# Replacements in a nanobody against a YCII-related domain-containing protein

The target is a YCII-related domain-containing protein from Nocardiaceae.

Target sequence: MTVYAVQYRYSPELAGERQSARPQHNEWLQSLIARGTALCTGPFADGSGGLLIFESPSRLDLDEILAGDPFSVHNLIHETVIHEWKPLHGRVG

Starting nanobody, numbered sequentially along the chain: EVQLVESGGGLVQAGGSLRLSCVASGITVEDSDLAWYRQPPGNERDWVATIEPGTITYADSVKGRFTVSRDNAKNTLYLQMNSLEPEDTATYYCWDDFNNIWGQGTLVTVSS

Computed backbone of the complex, before any changes:
Amino acid sequence: MTVYAVQYRYSPELAGERQSARPQHNEWLQSLIARGTALCTGPFADGSGGLLIFESPSRLDLDEILAGDPFSVHNLIHETVIHEWKPLHGRVG
Amino acid sequence: EVQLVESGGGLVQAGGSLRLSCVASGITVEDSDLAWYRQPPGNERDWVATIEPGTITYADSVKGRFTVSRDNAKNTLYLQMNSLEPEDTATYYCWDDFNNIWGQGTLVTVSS
């Protein structure tokens, strides 16, 4: 299992559409949190994007998981940046 | 447990006004990210407005006509709807972002 830091970057023109999809996006996230796949997620305070910390067996499995995000299904993400991440000891959230 | 209960819906003529209430329990409205959504008959839910500590945002379709406010002593979120149009006909829901909890909804019907 590998930890990934996933950054979404948002275009401001789609903010209303993301708000409309946000409840479905939150349902998707809650199911992944309950399974232990998503470790911590949240939007940046300035609305420019979000950070999602995932645990996945591979980058290929991660890509399949991310394809199920309602934000991705509706083409509401300008750019996704993914890094393998070695988390520090501690808590986030 | 978190609960949201909407009220104040009804029949109103075009150009009229209506105030919806969302009474919360299990959360503090003052400190919560909350939103109003609406579902027109036979359609998907549409975003109406979001209130966060220090910030209120509105969908373009309601900006200038609808106002969100809260009464912290009553732990209640309000939606004041002015200059109502038939296309505002919908079931209106309040939503708690953090817990992903919906109220039961309150129906607003705007007649021409």

All structures and effects described here are computed predictions, and none comes from a binding experiment.

## Design 1: T50D

The T50D replacement, in CDR2 of the starting nanobody, is predicted to impair binding. Thr50 only grazes the target's Gln19, yet with aspartate in its place the model cannot position the nanobody reliably. So light a contact does not explain the result, though a charge may be costly to accommodate here. The starting sequence is kept.

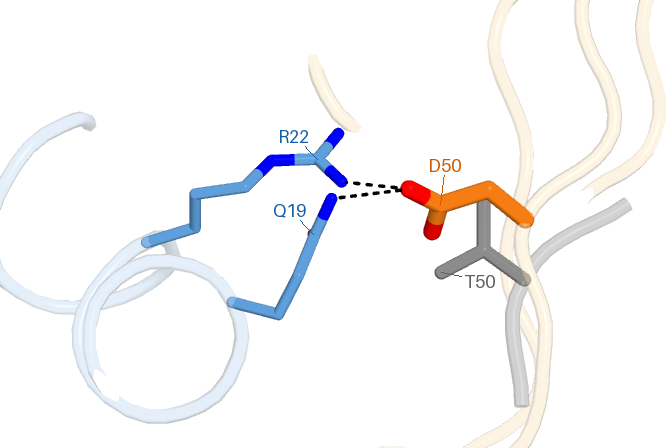
T50D with the target's Gln19 and Arg22, showing the old side chain in gray, the new one in orange and target residues in blue. Only one of the repeated predictions is pictured each time, with dashes for its possible hydrogen bonds; the description keeps to bonds found in a majority of the models.

## Design 2: D97I

With D97I, in CDR3, predicted affinity falls sharply. The nanobody's Asp97 lies against the target's Arg22 and forms a salt bridge with it, while both its side chain and its backbone hydrogen-bond to the target's Asn26. Isoleucine has neither a charge nor a polar side-chain group, and the variant has no dependable binding pose. Asp97 stays.

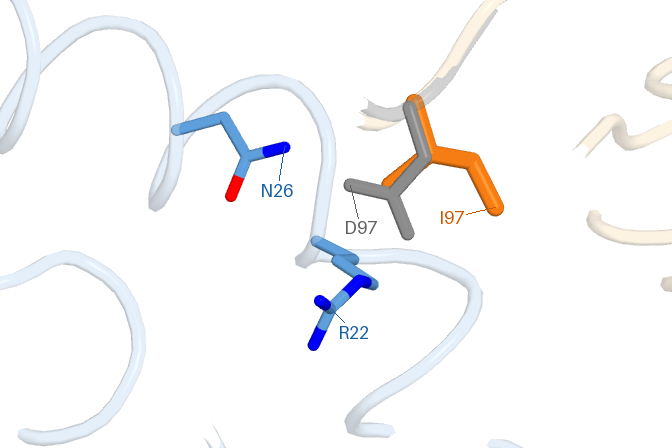
D97I laid onto the earlier design's pose, with the target's Arg22 and Asn26.

## Design 3: D97V

D97V is predicted to be very damaging. Valine is smaller than isoleucine, but it too leaves the nanobody's placement uncertain. Excess bulk is therefore a less likely explanation than the loss of a polar partner for the target's Arg22 and Asn26, although both residues also branch close to the backbone. The starting sequence is still the best design so far.

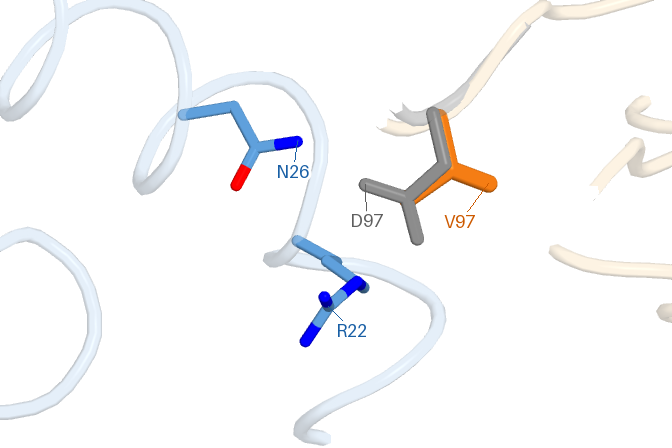
D97V superimposed on the earlier design's pose, beside the target's Arg22 and Asn26.

## Design 4: D97N

D97N is expected to enhance affinity. Asparagine has nearly the shape of aspartate but no charge, and it preserves the packing against the target's Arg22 and the side-chain and backbone hydrogen bonds to the target's Asn26.

The salt bridge at position 97 disappears, but the nanobody's Asp33, in CDR1, now forms one with Arg22, and its Asn100 settles against Asn26. A plausible reading is that a neutral residue at 97 frees the arginine to pair with another loop. This becomes the best design so far.

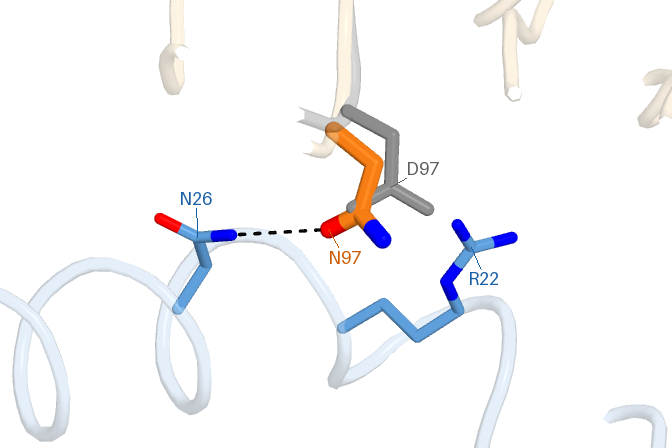
D97N beside the target's Arg22 and Asn26.

## Design 5: D33Q and F98W

The predicted effect of adding D33Q and F98W is strongly negative. Neutral glutamine cannot take over the salt bridge from the nanobody's Asp33 to the target's Arg22. Tryptophan enlarges CDR3 position 98, where phenylalanine hydrogen-bonds through its backbone to the target's Gln30. No reliable pose emerges, and either replacement could be responsible, so only D97N is carried forward.

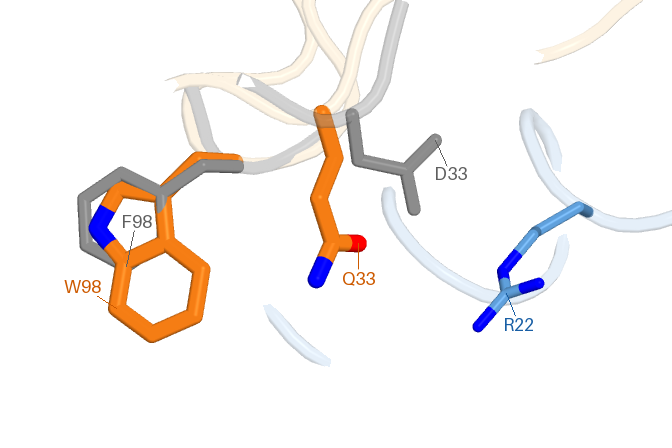
D33Q and F98W, with the target's Arg22.

## Design 6: D33K

D33K is expected to reduce affinity greatly. The nanobody loses the carboxylate that pairs with the target's Arg22 and gains a positive charge in its place, and the model no longer finds a convincing complex. Repulsion on top of a lost salt bridge is a likely cause. Asp33 is retained.

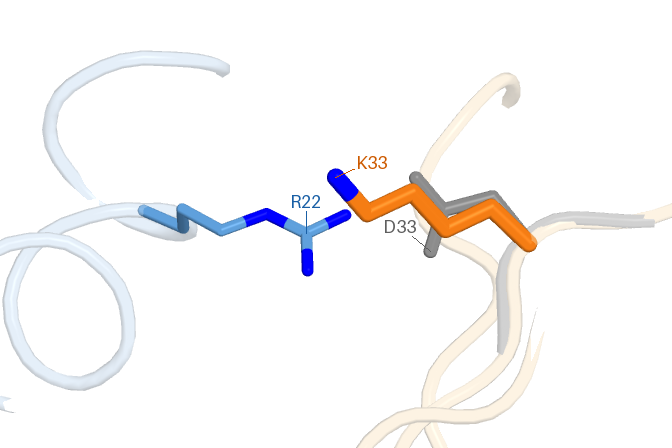
D33K laid onto the earlier design's pose, near the target's Arg22.

## Design 7: W95E

Predicted affinity drops steeply with W95E, in CDR3. The nanobody's Trp95 spreads its rings across the target's Arg22, Pro23 and Asn26, whereas the glutamate variant has no well-defined pose. An acid might seem a good neighbor for arginine, but it offers little flat, nonpolar surface to the proline, which probably matters more here. The replacement is dropped.

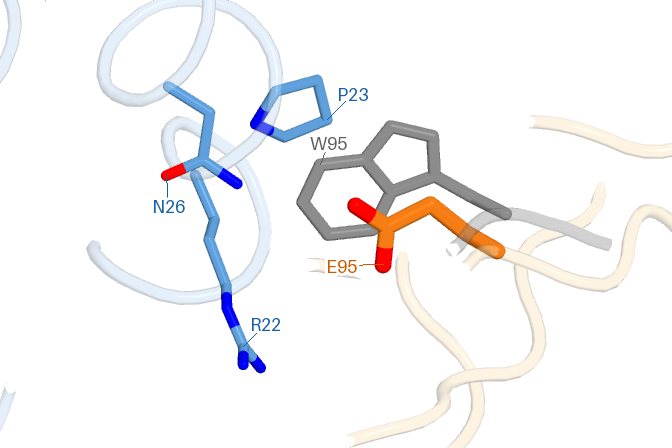
W95E with the target's Arg22, Pro23 and Asn26.

## Design 8: W95L

W95L is predicted to impair binding severely. Leucine is hydrophobic, yet it also leaves the binding mode unresolved. This suggests that nonpolar character alone is insufficient, and that covering the target's Pro23 and its neighbors takes the reach or flat face of an aromatic ring. The best design so far still carries D97N alone.

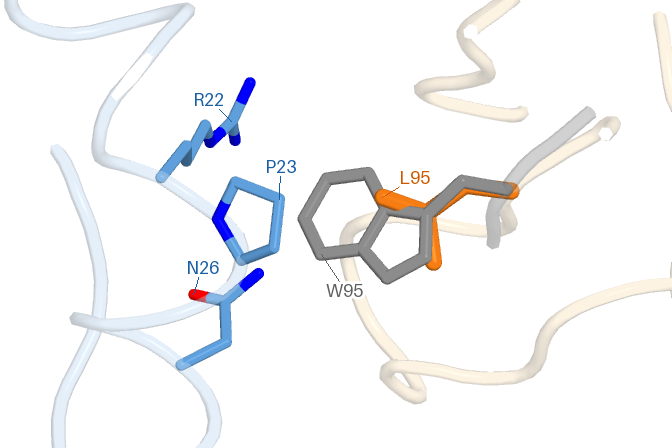
W95L near the target's Arg22, Pro23 and Asn26.

## Design 9: W95Y and F98K

Together, W95Y and F98K are predicted to be advantageous. The nanobody's Tyr95 gives up the tryptophan's packing against the target's Arg22 and Asn26, but still rests on Pro23 and now hydrogen-bonds to Asn26. A ring with a polar tip suits a proline flanked by polar residues.

At nanobody position 98, the backbone hydrogen bond to the target's Gln30 is lost and lysine makes no lasting contact, while the nanobody's Asn100 picks up a hydrogen bond to that glutamine. The gain cannot be assigned to either replacement alone. Both join D97N in the best design so far.

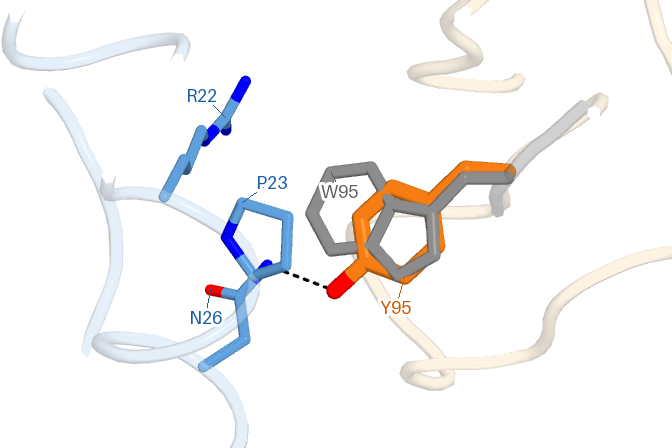
W95Y with the target's Arg22, Pro23 and Asn26.

## Design 10: N100P

N100P, in CDR3, is predicted to improve binding. The nanobody's Asn100 hydrogen-bonds to the target's Gln30, whereas proline nestles against both Asn26 and Gln30. The backbone of the neighboring Asn99 now supplies a hydrogen bond to Gln30. Proline restricts backbone motion, so it may hold the loop in a shape that fits this target helix. It is carried forward with W95Y, D97N and F98K.

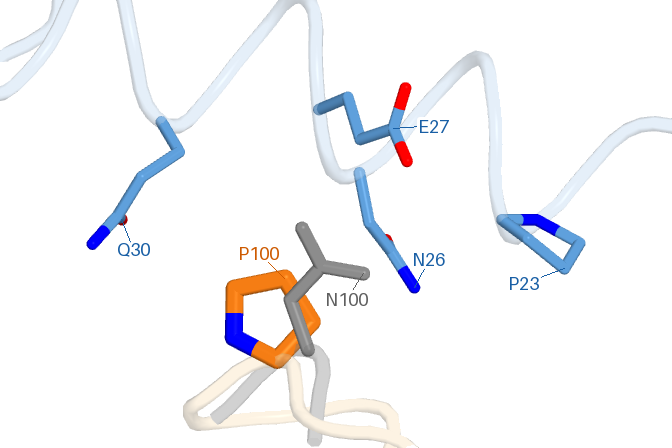
N100P alongside the target's Pro23, Asn26, Glu27 and Gln30.

## Design 11: T50S and N99S

The pair T50S and N99S is predicted to be tolerated, leaving binding about the same. In the best design so far, the nanobody's Thr50 both hydrogen-bonds to the target's Gln19 and packs against it. Serine keeps the hydroxyl and the bond but loses the packing. At nanobody position 99, the backbone hydrogen bond to the target's Gln30 gives way to a glancing contact. The lost contacts may be minor, but with no predicted gain, neither replacement is adopted.

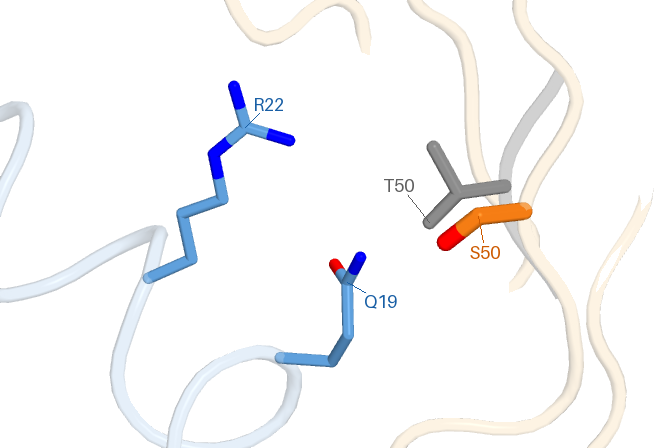
T50S with the target's Gln19 and Arg22.

## Design 12: N97Y and P100L

Combining N97Y and P100L is expected to reduce affinity substantially. The nanobody's Asn97 hydrogen-bonds to the target's Arg22 and Asn26. Tyrosine still lies against Arg22, but loses these bonds and reaches to the target's Gln19 for a new one. Leucine at 100 touches the same target residues as proline.

Elsewhere, the nanobody loses the salt bridge from Asp33 to Arg22 and the backbone bond from Asn99 to Gln30. A bulky ring, a looser loop or both could be disturbing the network, and neither replacement is kept.

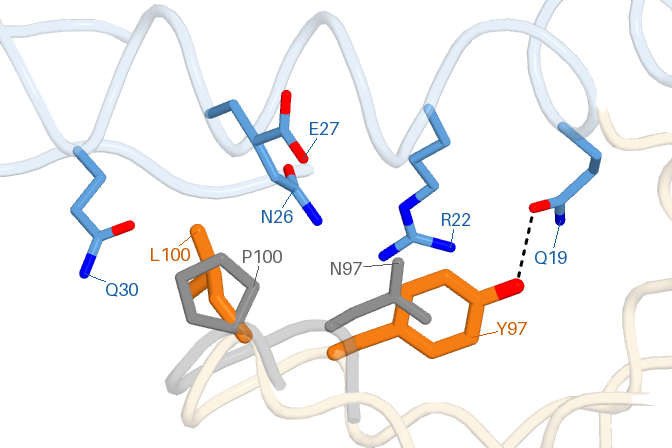
N97Y and P100L with the target's Gln19, Arg22, Asn26, Glu27 and Gln30.

## Design 13: D33V and Y95F

For D33V with Y95F, the predicted effect is negative and large. Valine removes the charge that pairs with the target's Arg22. Phenylalanine retains a ring that could cover the target's Pro23, but lacks the hydroxyl for bonding to Asn26. The complex cannot be modelled with confidence, and the pairing leaves open whether phenylalanine alone would be tolerated. The nanobody keeps Asp33 and Tyr95.

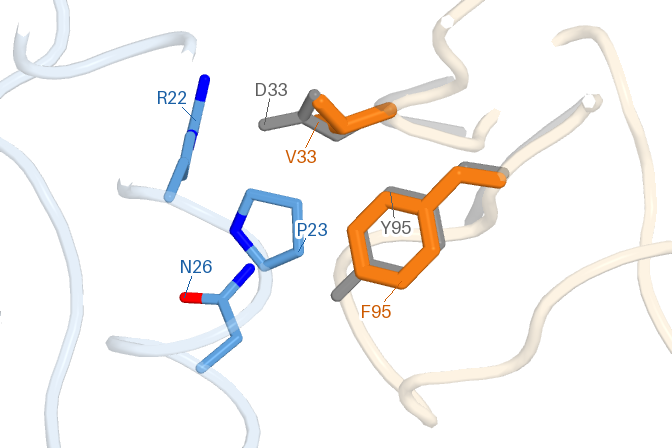
D33V and Y95F with the target's Arg22, Pro23 and Asn26.

## Design 14: T55S

T55S, in CDR2, leaves predicted affinity essentially unchanged. Neither threonine nor serine makes a persistent contact with the target, so removing a methyl group here probably has little bearing on the interface. The best design so far keeps Thr55.

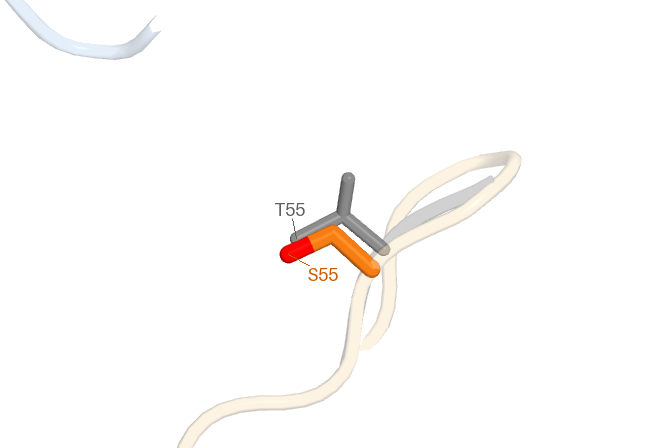
T55S, with no target residue close enough to be drawn.

## Design 15: D33E and N97L

D33E together with N97L is predicted to be highly damaging. The nanobody's Glu33 maintains the salt bridge to the target's Arg22. Leu97 still packs against that arginine and keeps the backbone bond to the target's Asn26, but its side chain can hydrogen-bond to neither. The results with isoleucine and valine make leucine the likelier cause, although the longer acid at 33 may contribute. Both replacements are set aside.

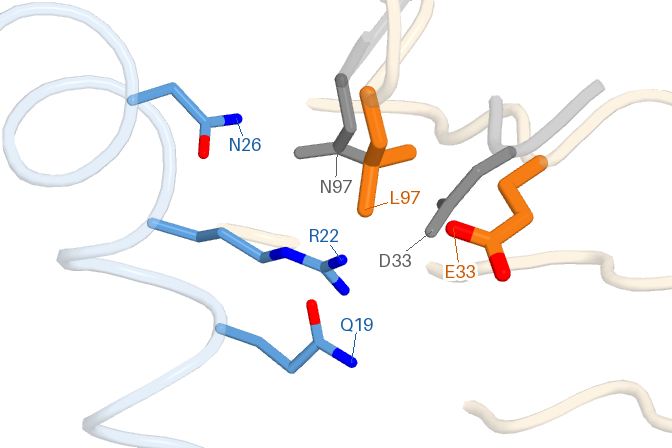
D33E and N97L with the target's Gln19, Arg22 and Asn26.

## Design 16: N97D

Predicted affinity falls with N97D, which restores the starting residue. The nanobody's Asp97 regains its salt bridge to the target's Arg22 and keeps the hydrogen bonds to Asn26. However, Asp33 loses its own bridge to Arg22, and the backbone of Asn99 lets go of the target's Gln30. This mirrors design 4 and supports the inference that the two aspartates compete for one arginine. Asn97 stays.

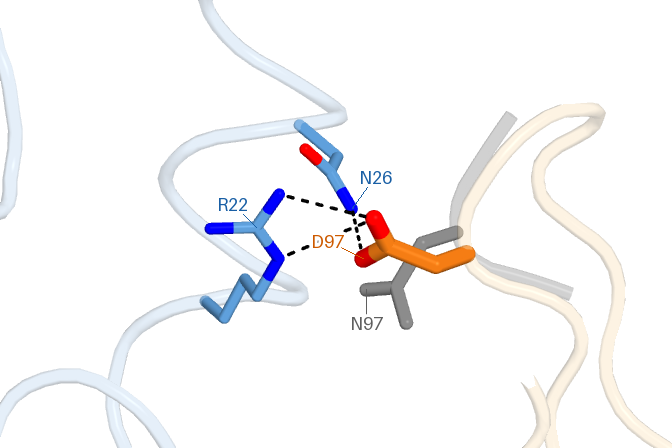
N97D beside the target's Arg22 and Asn26.

## The best design and what the target favors

Design 10, carrying W95Y, D97N, F98K and N100P, is the best overall. It is predicted to bind far better than the starting nanobody, and its interface is modelled with confidence.

Final nanobody sequence: EVQLVESGGGLVQAGGSLRLSCVASGITVEDSDLAWYRQPPGNERDWVATIEPGTITYADSVKGRFTVSRDNAKNTLYLQMNSLEPEDTATYYCYDNKNPIWGQGTLVTVSS

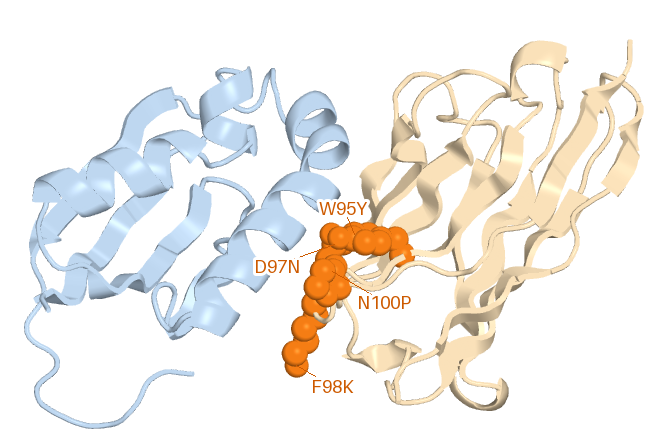
The whole final complex, with the target in pale blue, the nanobody in pale orange and the side chains that differ from the start as orange spheres.

The predictions favor a binder that covers the helical target surface from Gly16 to Gln30 with aromatic rings and well-placed polar groups. In the nanobody's framework, Trp47 lies over the target's Gly16, Gln19 and Ser20, Tyr37 and Trp102 rest on Pro23, and Tyr37 also hydrogen-bonds to the backbone of Gln19. These framework residues are never varied, so their tolerance is unknown.

Around the target's Arg22 and Asn26, the favored arrangement is an acid at nanobody position 33, a small neutral amide at 97 and an aromatic ring at 95, with tyrosine in the best design. Proline at 100 suits the target's Asn26 and Gln30, and a small hydroxyl-bearing residue at 50 suits Gln19. Positions 55 and 99 appear to accept serine, and Lys98 has no steady role at the interface.

The predictions argue against a positive charge at 33, aspartate at 50, glutamate or leucine at 95, and hydrophobic side chains at 97. They also disfavor an acid at 97, whose salt bridge appears to come at the expense of contacts made by its neighbors.